The target is ribosomal RNA large subunit methyltransferase E from an uncultured marine bacterium, possibly just one domain of the enzyme.

Target sequence: MKKIKGVHFIKGDINKLADRSQIYAKMNKADLVLSDIAPNISGIEDVDQANFVEILESILSICSDLLKINGVLVMKFFIGSSYDFSRGKLKQSFSKVATYKPDSSRRSSNEVFFVCNGYKD

Starting minibinder sequence: MSEEEKEALKRLRKVLKEFKDVLDKVIKKLKKRKGSKVPILVIFRDEDGGGRNRFIFAIVEIN

Modelled complex:
């Protein structure tokens, strides 16, 4: 069983430099970025797509600051109208992008994980 | 540990459990490349925060 030790928590707005700078003060580079961010699904396609793209761009911005070359991003995502666009954007930054469907009790869920290997500068 | 940090840690454990199968595989590969330490940034939504762009960043090192 894995024990979590030495964890530092920082709360903030992903888009505010002052908040992101707190992260940079606590770590140099990461081997792995793990994102469990999902927008609320409104059911309005244009709104949901814009929210997914905004989250993706914020995560990629963090990766550009903190993820090591050849590092890994694992992020929660959803199969939907923005899926192909988002996968394509991830492929611009990673040498390999795979989609993983978790073992969940909800077979109708569109939730997936992108597993992105080989971070490019 | 503050009560706020205890709650954040509880939520971090739930996130890591959700990603467990993928995470175990990824960490195993990363340890083979560079030894025993794997610095990880975990990002999840701050449900007690004031707005959509409020997140918790957990800086974690796996040995």
């Amino acid at each position: 069983m894995k024990k979590i030790k030495g964890v530092h928590f920082i709360k903030g707005d992903i888009n505010k430099l002052a908040d992101r700078s707190q992260i940079y003060a606590k770590m140099n580079k990461a081997d792995l970025v793990l994102s469990d961010i999902a927008p609320n699904i409104s059911g309005i396609e244009d709104v949901d797509q814009a929210n997914f793209v905004e989250i993706l761009e914020s995560i990629l911005s963090i990766c550009s600051d903190l993820l090591k070359i050849n590092g890994v991003l694992v992020m929660k995502f959803f199969i939907g109208s923005s899926y192909d666009f988002s996968r394509g954007k991830l492929k611009q930054s990673f040498s390999k992008v795979a989609t993983y469907k978790p073992d969940s009790s909800r077979r109708s869920s569109n939730e997936v994980f992108f597993v992105c290997n080989g971070y490019k500068d | 540990m503050s009560e706020e940090e205890k709650e954040a840690l509880k939520r971090l454990r739930k996130v890591l459990k959700e990603f467990k199968d993928v995470l175990d595989k990824v960490i195993k590969k990363l340890k083979k490349r560079k030894g025993s330490k794997v610095p990880i940034l975990v990002i999840f939504r701050d449900e007690d925060g004031g707005g959509r762009n409020r997140f918790i960043f957990a800086i974690v090192e796996i040995n």

All structures and binding effects here are computed rather than measured, so they may be mistaken.

## Trial 1: Two helix positions

Does F19Y+R33E strengthen predicted binding to the target?

Result: No, predicted binding stays about the same. On the binder's helix, Y19 keeps phenylalanine's contacts with target L34, D36, V74 and F113, and adds a hydrogen bond to D36. E33 gives up arginine's hydrogen bond to the target's N70 backbone. The changes may cancel, or each may matter little. The starting design remains the parent sequence.

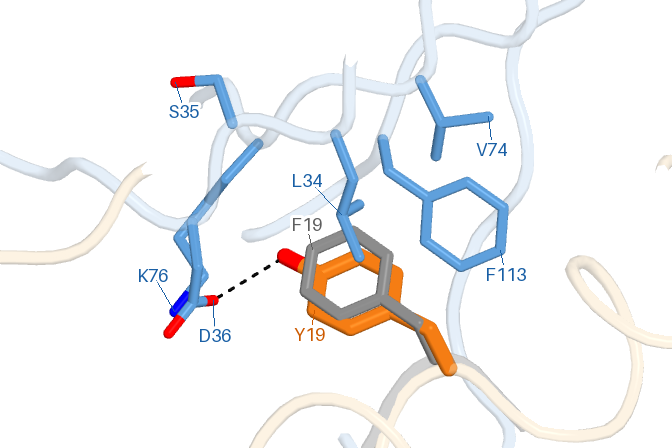
F19Y near target L34, D36, V74 and F113, with the old side chain gray, the new one orange and target residues blue. Only one of the repeated predictions is pictured each time, with dashes for its possible hydrogen bonds; the discussion ignores those that don't recur across predictions.

## Trial 2: The helix and both strands

Is predicted binding increased, decreased or unchanged by L12M+L41E+F57H?

Result: Decreased, by a wide margin. Helix residue M12 loses target F9, and second-strand H57 loses target I14 and I62. On the first strand, E41 keeps its backbone pairing but trades target M27 for V33 and L66. Placing a charge among those hydrophobic residues is a plausible cost, though it isn't tested alone.

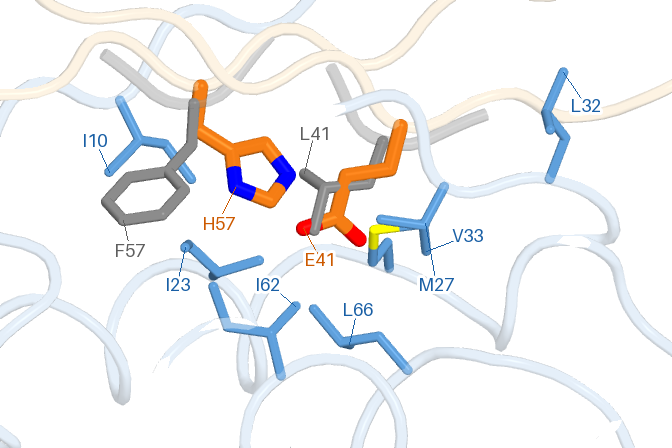
L41E and F57H among target I10, I23, M27, V33, I62 and L66.

## Trial 3: Aspartate at position 55

Does R33K+F55D help or harm modelled binding?

Result: Neither, really. On the second strand, D55 still touches target I14 and I37. It adds a hydrogen bond to the I14 backbone, perhaps offset by repulsion from nearby target D13. Binder K33 lets go of target N70. Position 55 apparently manages without an aromatic ring.

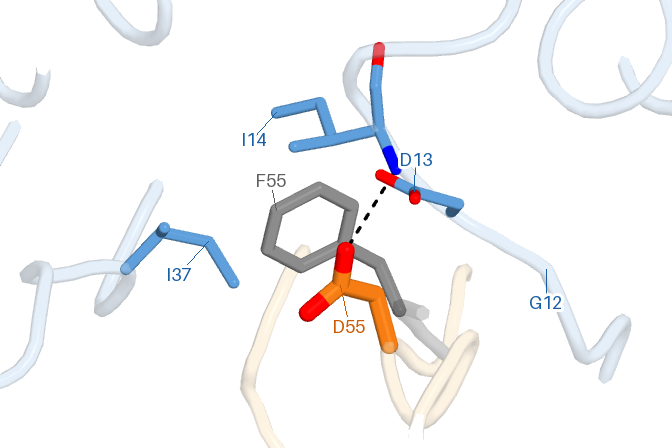
F55D beside target G12, D13, I14 and I37.

## Trial 4: The second strand's phenylalanines

Would F55E+F57Y be worth keeping for binding?

Result: Not especially; computed binding barely changes. Binder E55 behaves like the aspartate, bonding to the target's I14 backbone while sitting near D13. Y57 holds target I10 and I23 but loses I14 and I62. Histidine loses the same contacts in trial 2, so that loss alone probably doesn't explain the steep drop there.

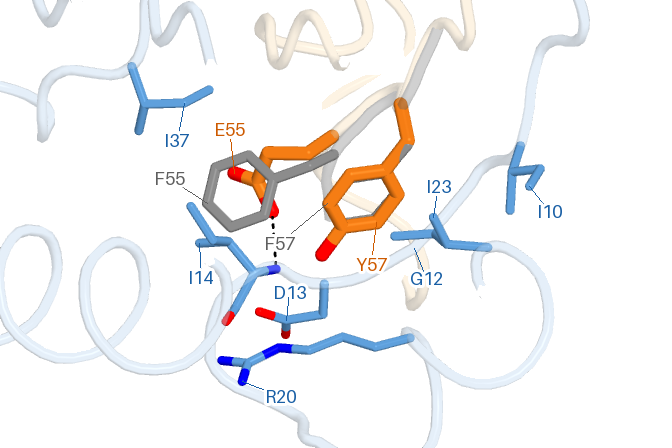
F55E and F57Y with target I10, D13, I14, I23 and I37.

## Trial 5: Positions 18, 40 and 55

Would an E18K+I40M+F55N variant beat the parent sequence at binding?

Result: Most likely, yes, according to the prediction. On the helix, E18 forms a salt bridge with target K76 but lies close to two acids, target D36 and E111. K18 reverses the arrangement, bridging to both acids with only K76 as a like charge, which seems a better match for this patch.

On the strands, M40 reaches target L34 as well as L32, and N55 bonds to the target's I14 backbone without bringing a charge, though it loses I37. The three mutations share the credit, and all enter the parent sequence.

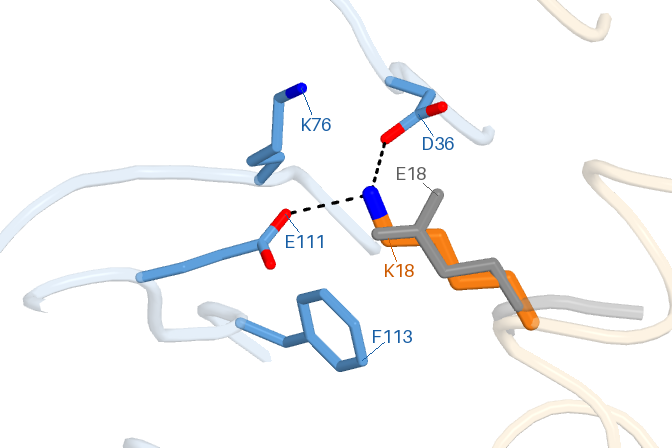
E18K among target D36, K76, E111 and F113.

## Trial 6: Larger side chains mid-helix

Does V15Y+L16W+K18R raise predicted binding?

Result: It doesn't; it lowers it sharply. Binder Y15 hydrogen-bonds to target D36, while R18 keeps the bridge to target E111 but loses D36 and F113. W16 touches target K2 in place of I4. The added bulk may disturb how the helix sits, a reading supported by binder F19 losing target V74.

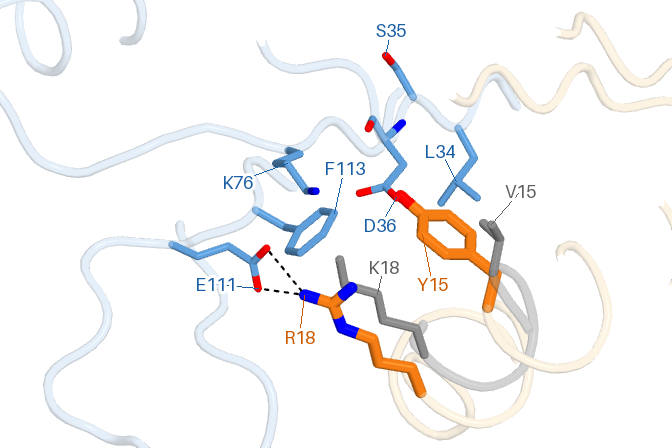
K18R and V15Y near target D36, K76, E111 and F113.

## Trial 7: A loop and the chain's end

Does D46Y+I59Y+N63D strengthen binding?

Result: No, predicted binding gets weaker. Loop residue Y46 swaps a salt bridge with target K11 for a hydrogen bond and packing, while terminal D63 gains a bridge to target K5. On the second strand, Y59 retains target M27 but loses I23 and K26. Its ring may fit poorly where a branched side chain sat.

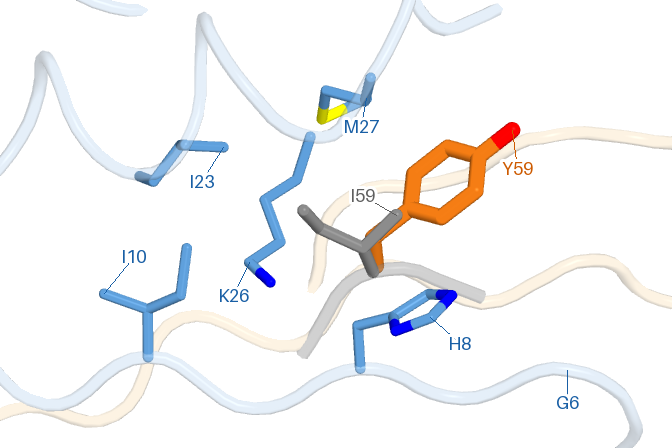
I59Y beside target H8, I23, K26 and M27.

## Trial 8: Tyrosines on the first strand

Does V15N+V38Y+L41Y leave computed binding increased, decreased or unchanged?

Result: Greatly decreased. Binder Y41 shifts from target I23 and V33 to M27, A30 and L66, and loses its backbone bond to target L32, suggesting that the ring disrupts strand pairing. Y38, like valine, hardly meets the target. On the helix, N15 hydrogen-bonds to target D36 while K18 loses its bridge to that acid, another possible cost.

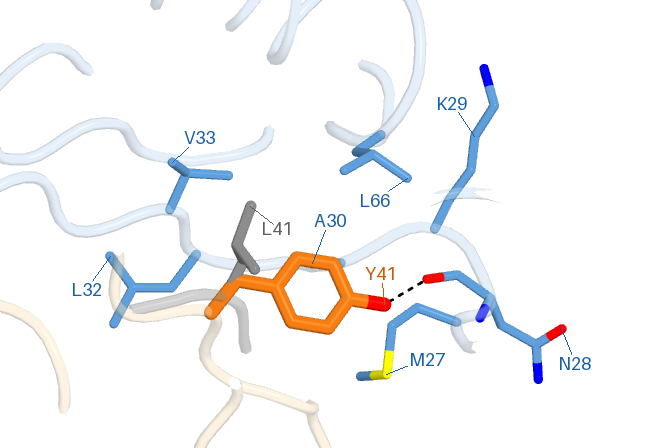
L41Y among target M27, A30, L32, V33 and L66.

## Trial 9: Positions 22, 33 and 57

Does V22Y+R33Y+F57N help or harm predicted binding?

Result: It harms. On the helix, Y22 loses target V74 and Y33 loses the bond to target N70. Strand residue N57 adds a hydrogen bond to the target's I10 backbone but no longer rests against G12 and I14. Other replacements at 33 are tolerated, so bulk at 22 or a small polar group at 57 is the likelier cause.

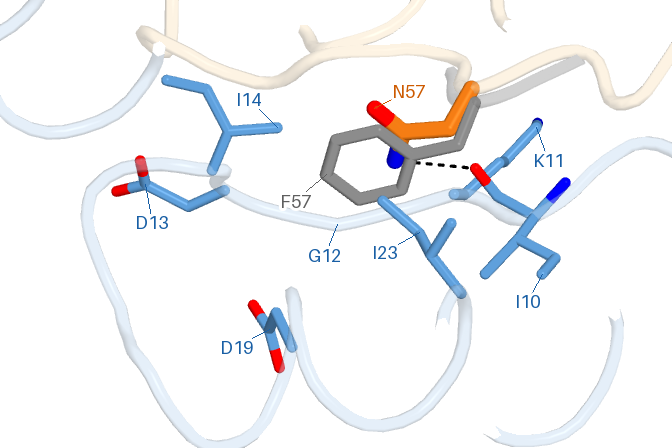
F57N near target I10, G12, I14 and I23.

## Trial 10: Shorter side chains on both strands

If R45Q+I59V were adopted, would it be worth keeping?

Result: Not especially; modelled binding hardly moves. Binder Q45 gives up arginine's hydrogen bonds to target A38 and N40. V59 loses target I23 but keeps K26, M27 and its backbone pairing with H8. In this setting, those lost contacts appear dispensable.

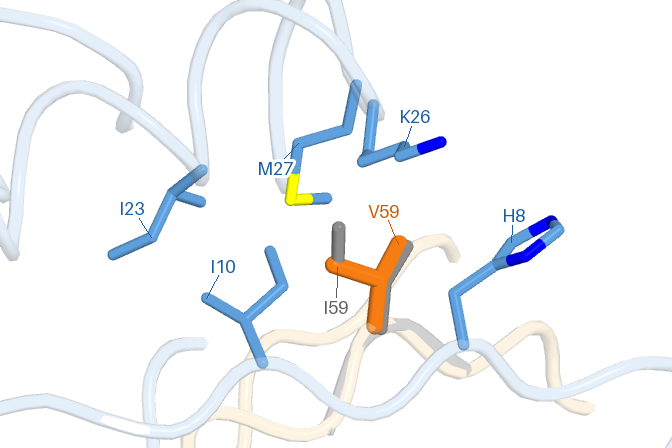
I59V with target H8, I23, K26 and M27.

## Trial 11: Where the helix meets the loop

If K34L+K37P were built, would it outperform the parent sequence?

Result: Most likely, yes; predicted binding improves. At the helix's end, binder K34 sits near a like charge, target K68. Leucine removes that pairing and rests against target D31. Loop residue P37 touches target K5 and may stiffen the turn into the first strand. Binder I27 and L30 also gain contact with target L32. Neither mutation is tested alone, and both join the parent sequence.

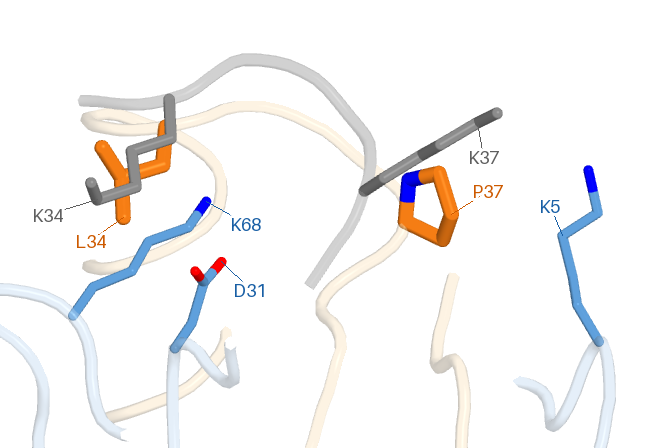
K34L and K37P near target K5, D31 and K68.

## Trial 12: Along the second strand

Does N53D+A58Q+I59V raise computed binding?

Result: It doesn't; it lowers it a great deal. Loop residue D53 brings a negative charge near target D13. Q58 puts a larger, polar side chain against target V7 and F9, and binder L12 loses its contact with F9. V59 loses target I23 and K26 but is tolerated in trial 10, so repulsion at 53 or crowding at 58 seems more likely responsible.

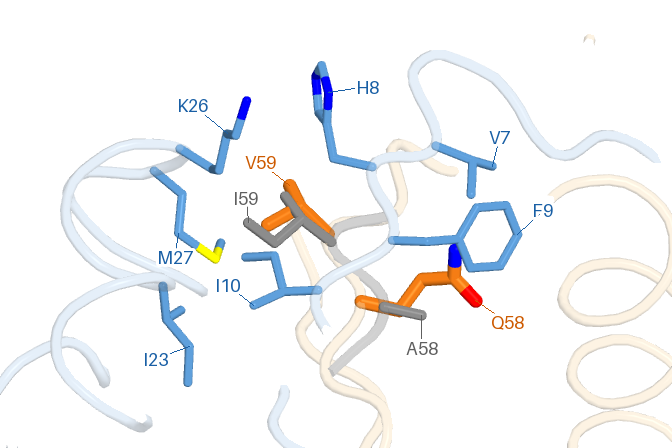
A58Q and I59V beside target V7, H8, F9, I23, K26 and M27.

## Trial 13: Serine at position 30

Does L30S+V42L strengthen the binder's hold on the target?

Result: No, binding is predicted to weaken. Helix residue L30 lies against target D31, L32 and V72. Serine hydrogen-bonds to D31 but loses both hydrophobic partners. First-strand L42 touches target L34 just as valine does, which points to the lost packing at 30 as the probable cost.

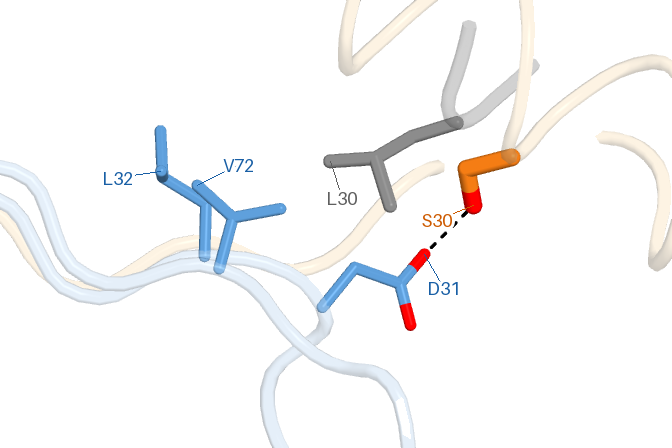
L30S with target D31, L32 and V72.

## Trial 14: Positions 8, 30 and 39

Is modelled binding increased, decreased or unchanged with A8M+L30Y+P39Q?

Result: Decreased. Binder Y30 keeps target V72 and hydrogen-bonds to N117, but leaves D31 and L32. First-strand Q39 trades proline's packing against target D31 for extra hydrogen bonding, including to the L32 backbone. Helix residue M8 still meets target F9. Losing leucine's fit at 30 is again a reasonable explanation.

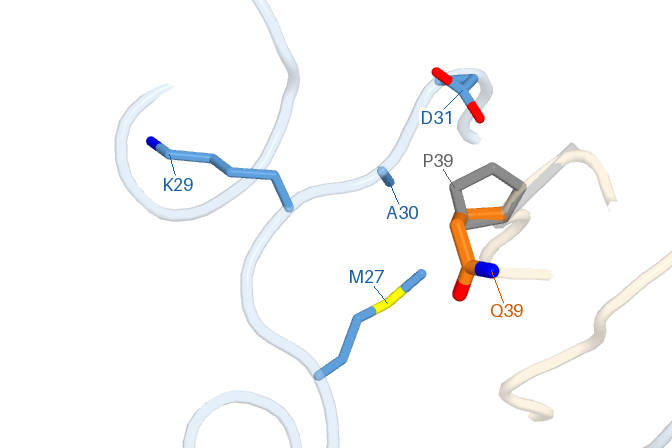
P39Q beside target M27, K29, A30 and D31.

## Trial 15: One face of the second strand

Put plainly, does N55D+F57N+I59V help or harm predicted binding?

Result: It harms, severely. The backbone pairing survives, but binder N57 loses packing against target I10, G12 and I14, V59 loses target I23 and K26, and D55 sits near the target's acidic D13. D55 and V59 each appear in a neutral trial, whereas both variants with N57 fall behind. That implicates the missing ring, perhaps compounded by its neighbours.

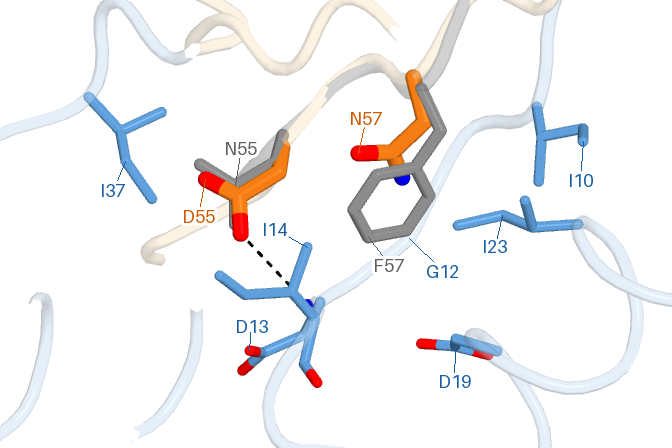
F57N and N55D among target I10, G12, D13, I14 and I23.

## Trial 16: Positions 19 and 33 again

Would F19Y+R33E be worth keeping in the current parent sequence?

Result: Not especially; expected binding is little changed. As before, Y19 adds a hydrogen bond to target D36 and E33 loses target N70. Binder K18 also stops packing against target D36 and F113. The pair brings no net gain in either background.

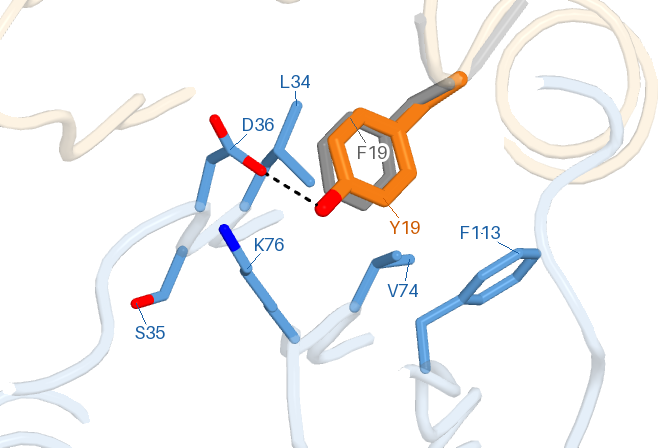
F19Y among target L34, D36, V74, K76 and F113.

## Trial 17: Positions 9 and 39

Would L9M+P39K beat the parent sequence at binding?

Result: Probably not; they are predicted to be even. Helix residue M9 touches target V7 as well as F9. K39 makes the same exchange as glutamine, losing packing against target D31 and gaining backbone hydrogen bonds. This tolerance suggests that position 39 is not the main problem in trial 14.

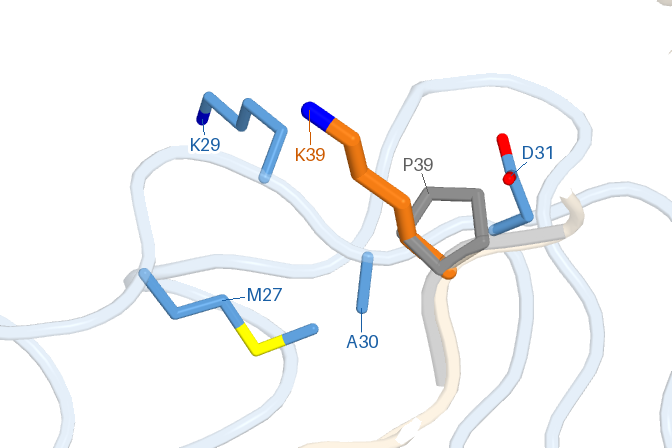
P39K near target M27, K29, A30 and D31.

## Trial 18: Arginine at position 30

Does D24N+L30R+N63Q raise predicted binding?

Result: It doesn't; it lowers it. Binder R30 gains a salt bridge with target D31 and a hydrogen bond to the N70 backbone, but loses L32 and V72. N24 still only grazes target K2, and Q63 keeps its contacts with target K3 and K5. Every variant that replaces L30 loses its packing against target L32, and new polar bonds do not seem to compensate.

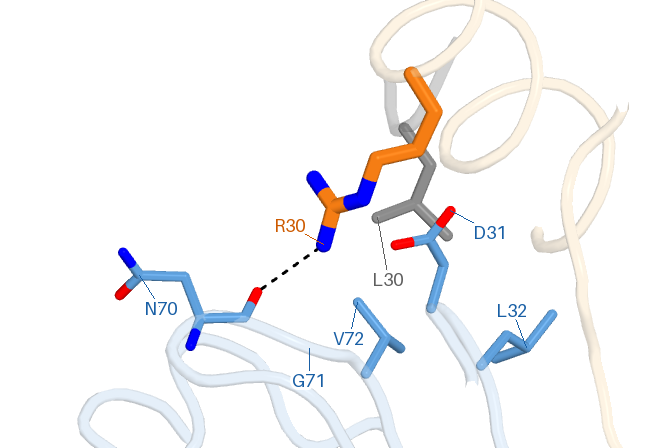
L30R with target D31, L32, N70 and V72.

## What this target wants from a binder

The best design overall carries E18K+K34L+K37P+I40M+F55N. It is predicted to bind better than the starting design, and its interface is modelled with confidence.

Final sequence: MSEEEKEALKRLRKVLKKFKDVLDKVIKKLKKRLGSPVPMLVIFRDEDGGGRNRNIFAIVEIN

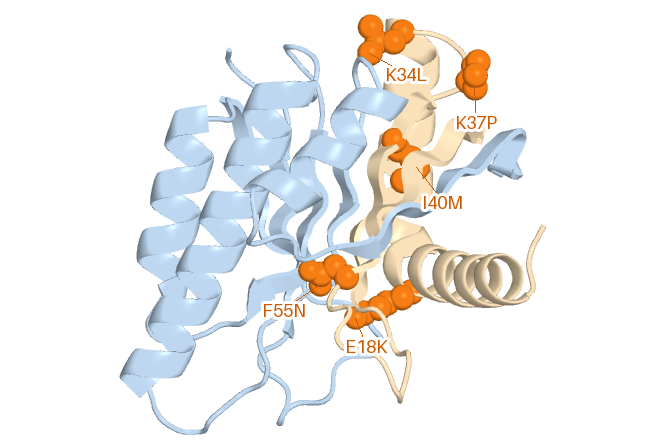
The final complex, with the target pale blue, the binder pale orange and the side chains that differ from the start as orange spheres.

The predictions favor two binder strands paired with the target's backbone, one along target D31 to D36 and the other along K3 to G12. Hydrophobic side chains support them: leucine at 41, phenylalanine or tyrosine at 57, and isoleucine at 59, where valine is sometimes tolerated. On the helix, F19, V22, V26 and L30 cover target L32, L34, V72 and V74, with leucine preferred at 30.

The favored designs also place lysine at 18 near target D36 and E111 and methionine at 40, and the best adds leucine at 34 and proline at 37. Binder positions 33, 39, 45 and 55 look more permissive.

Because mutations come in groups, the cautions are inferences. The predictions argue against a charge or a ring at 41, a small polar residue at 57, extra bulk mid-helix or at 58 and 59, an acid at 53, and trading hydrophobic packing at 30 for polar bonds.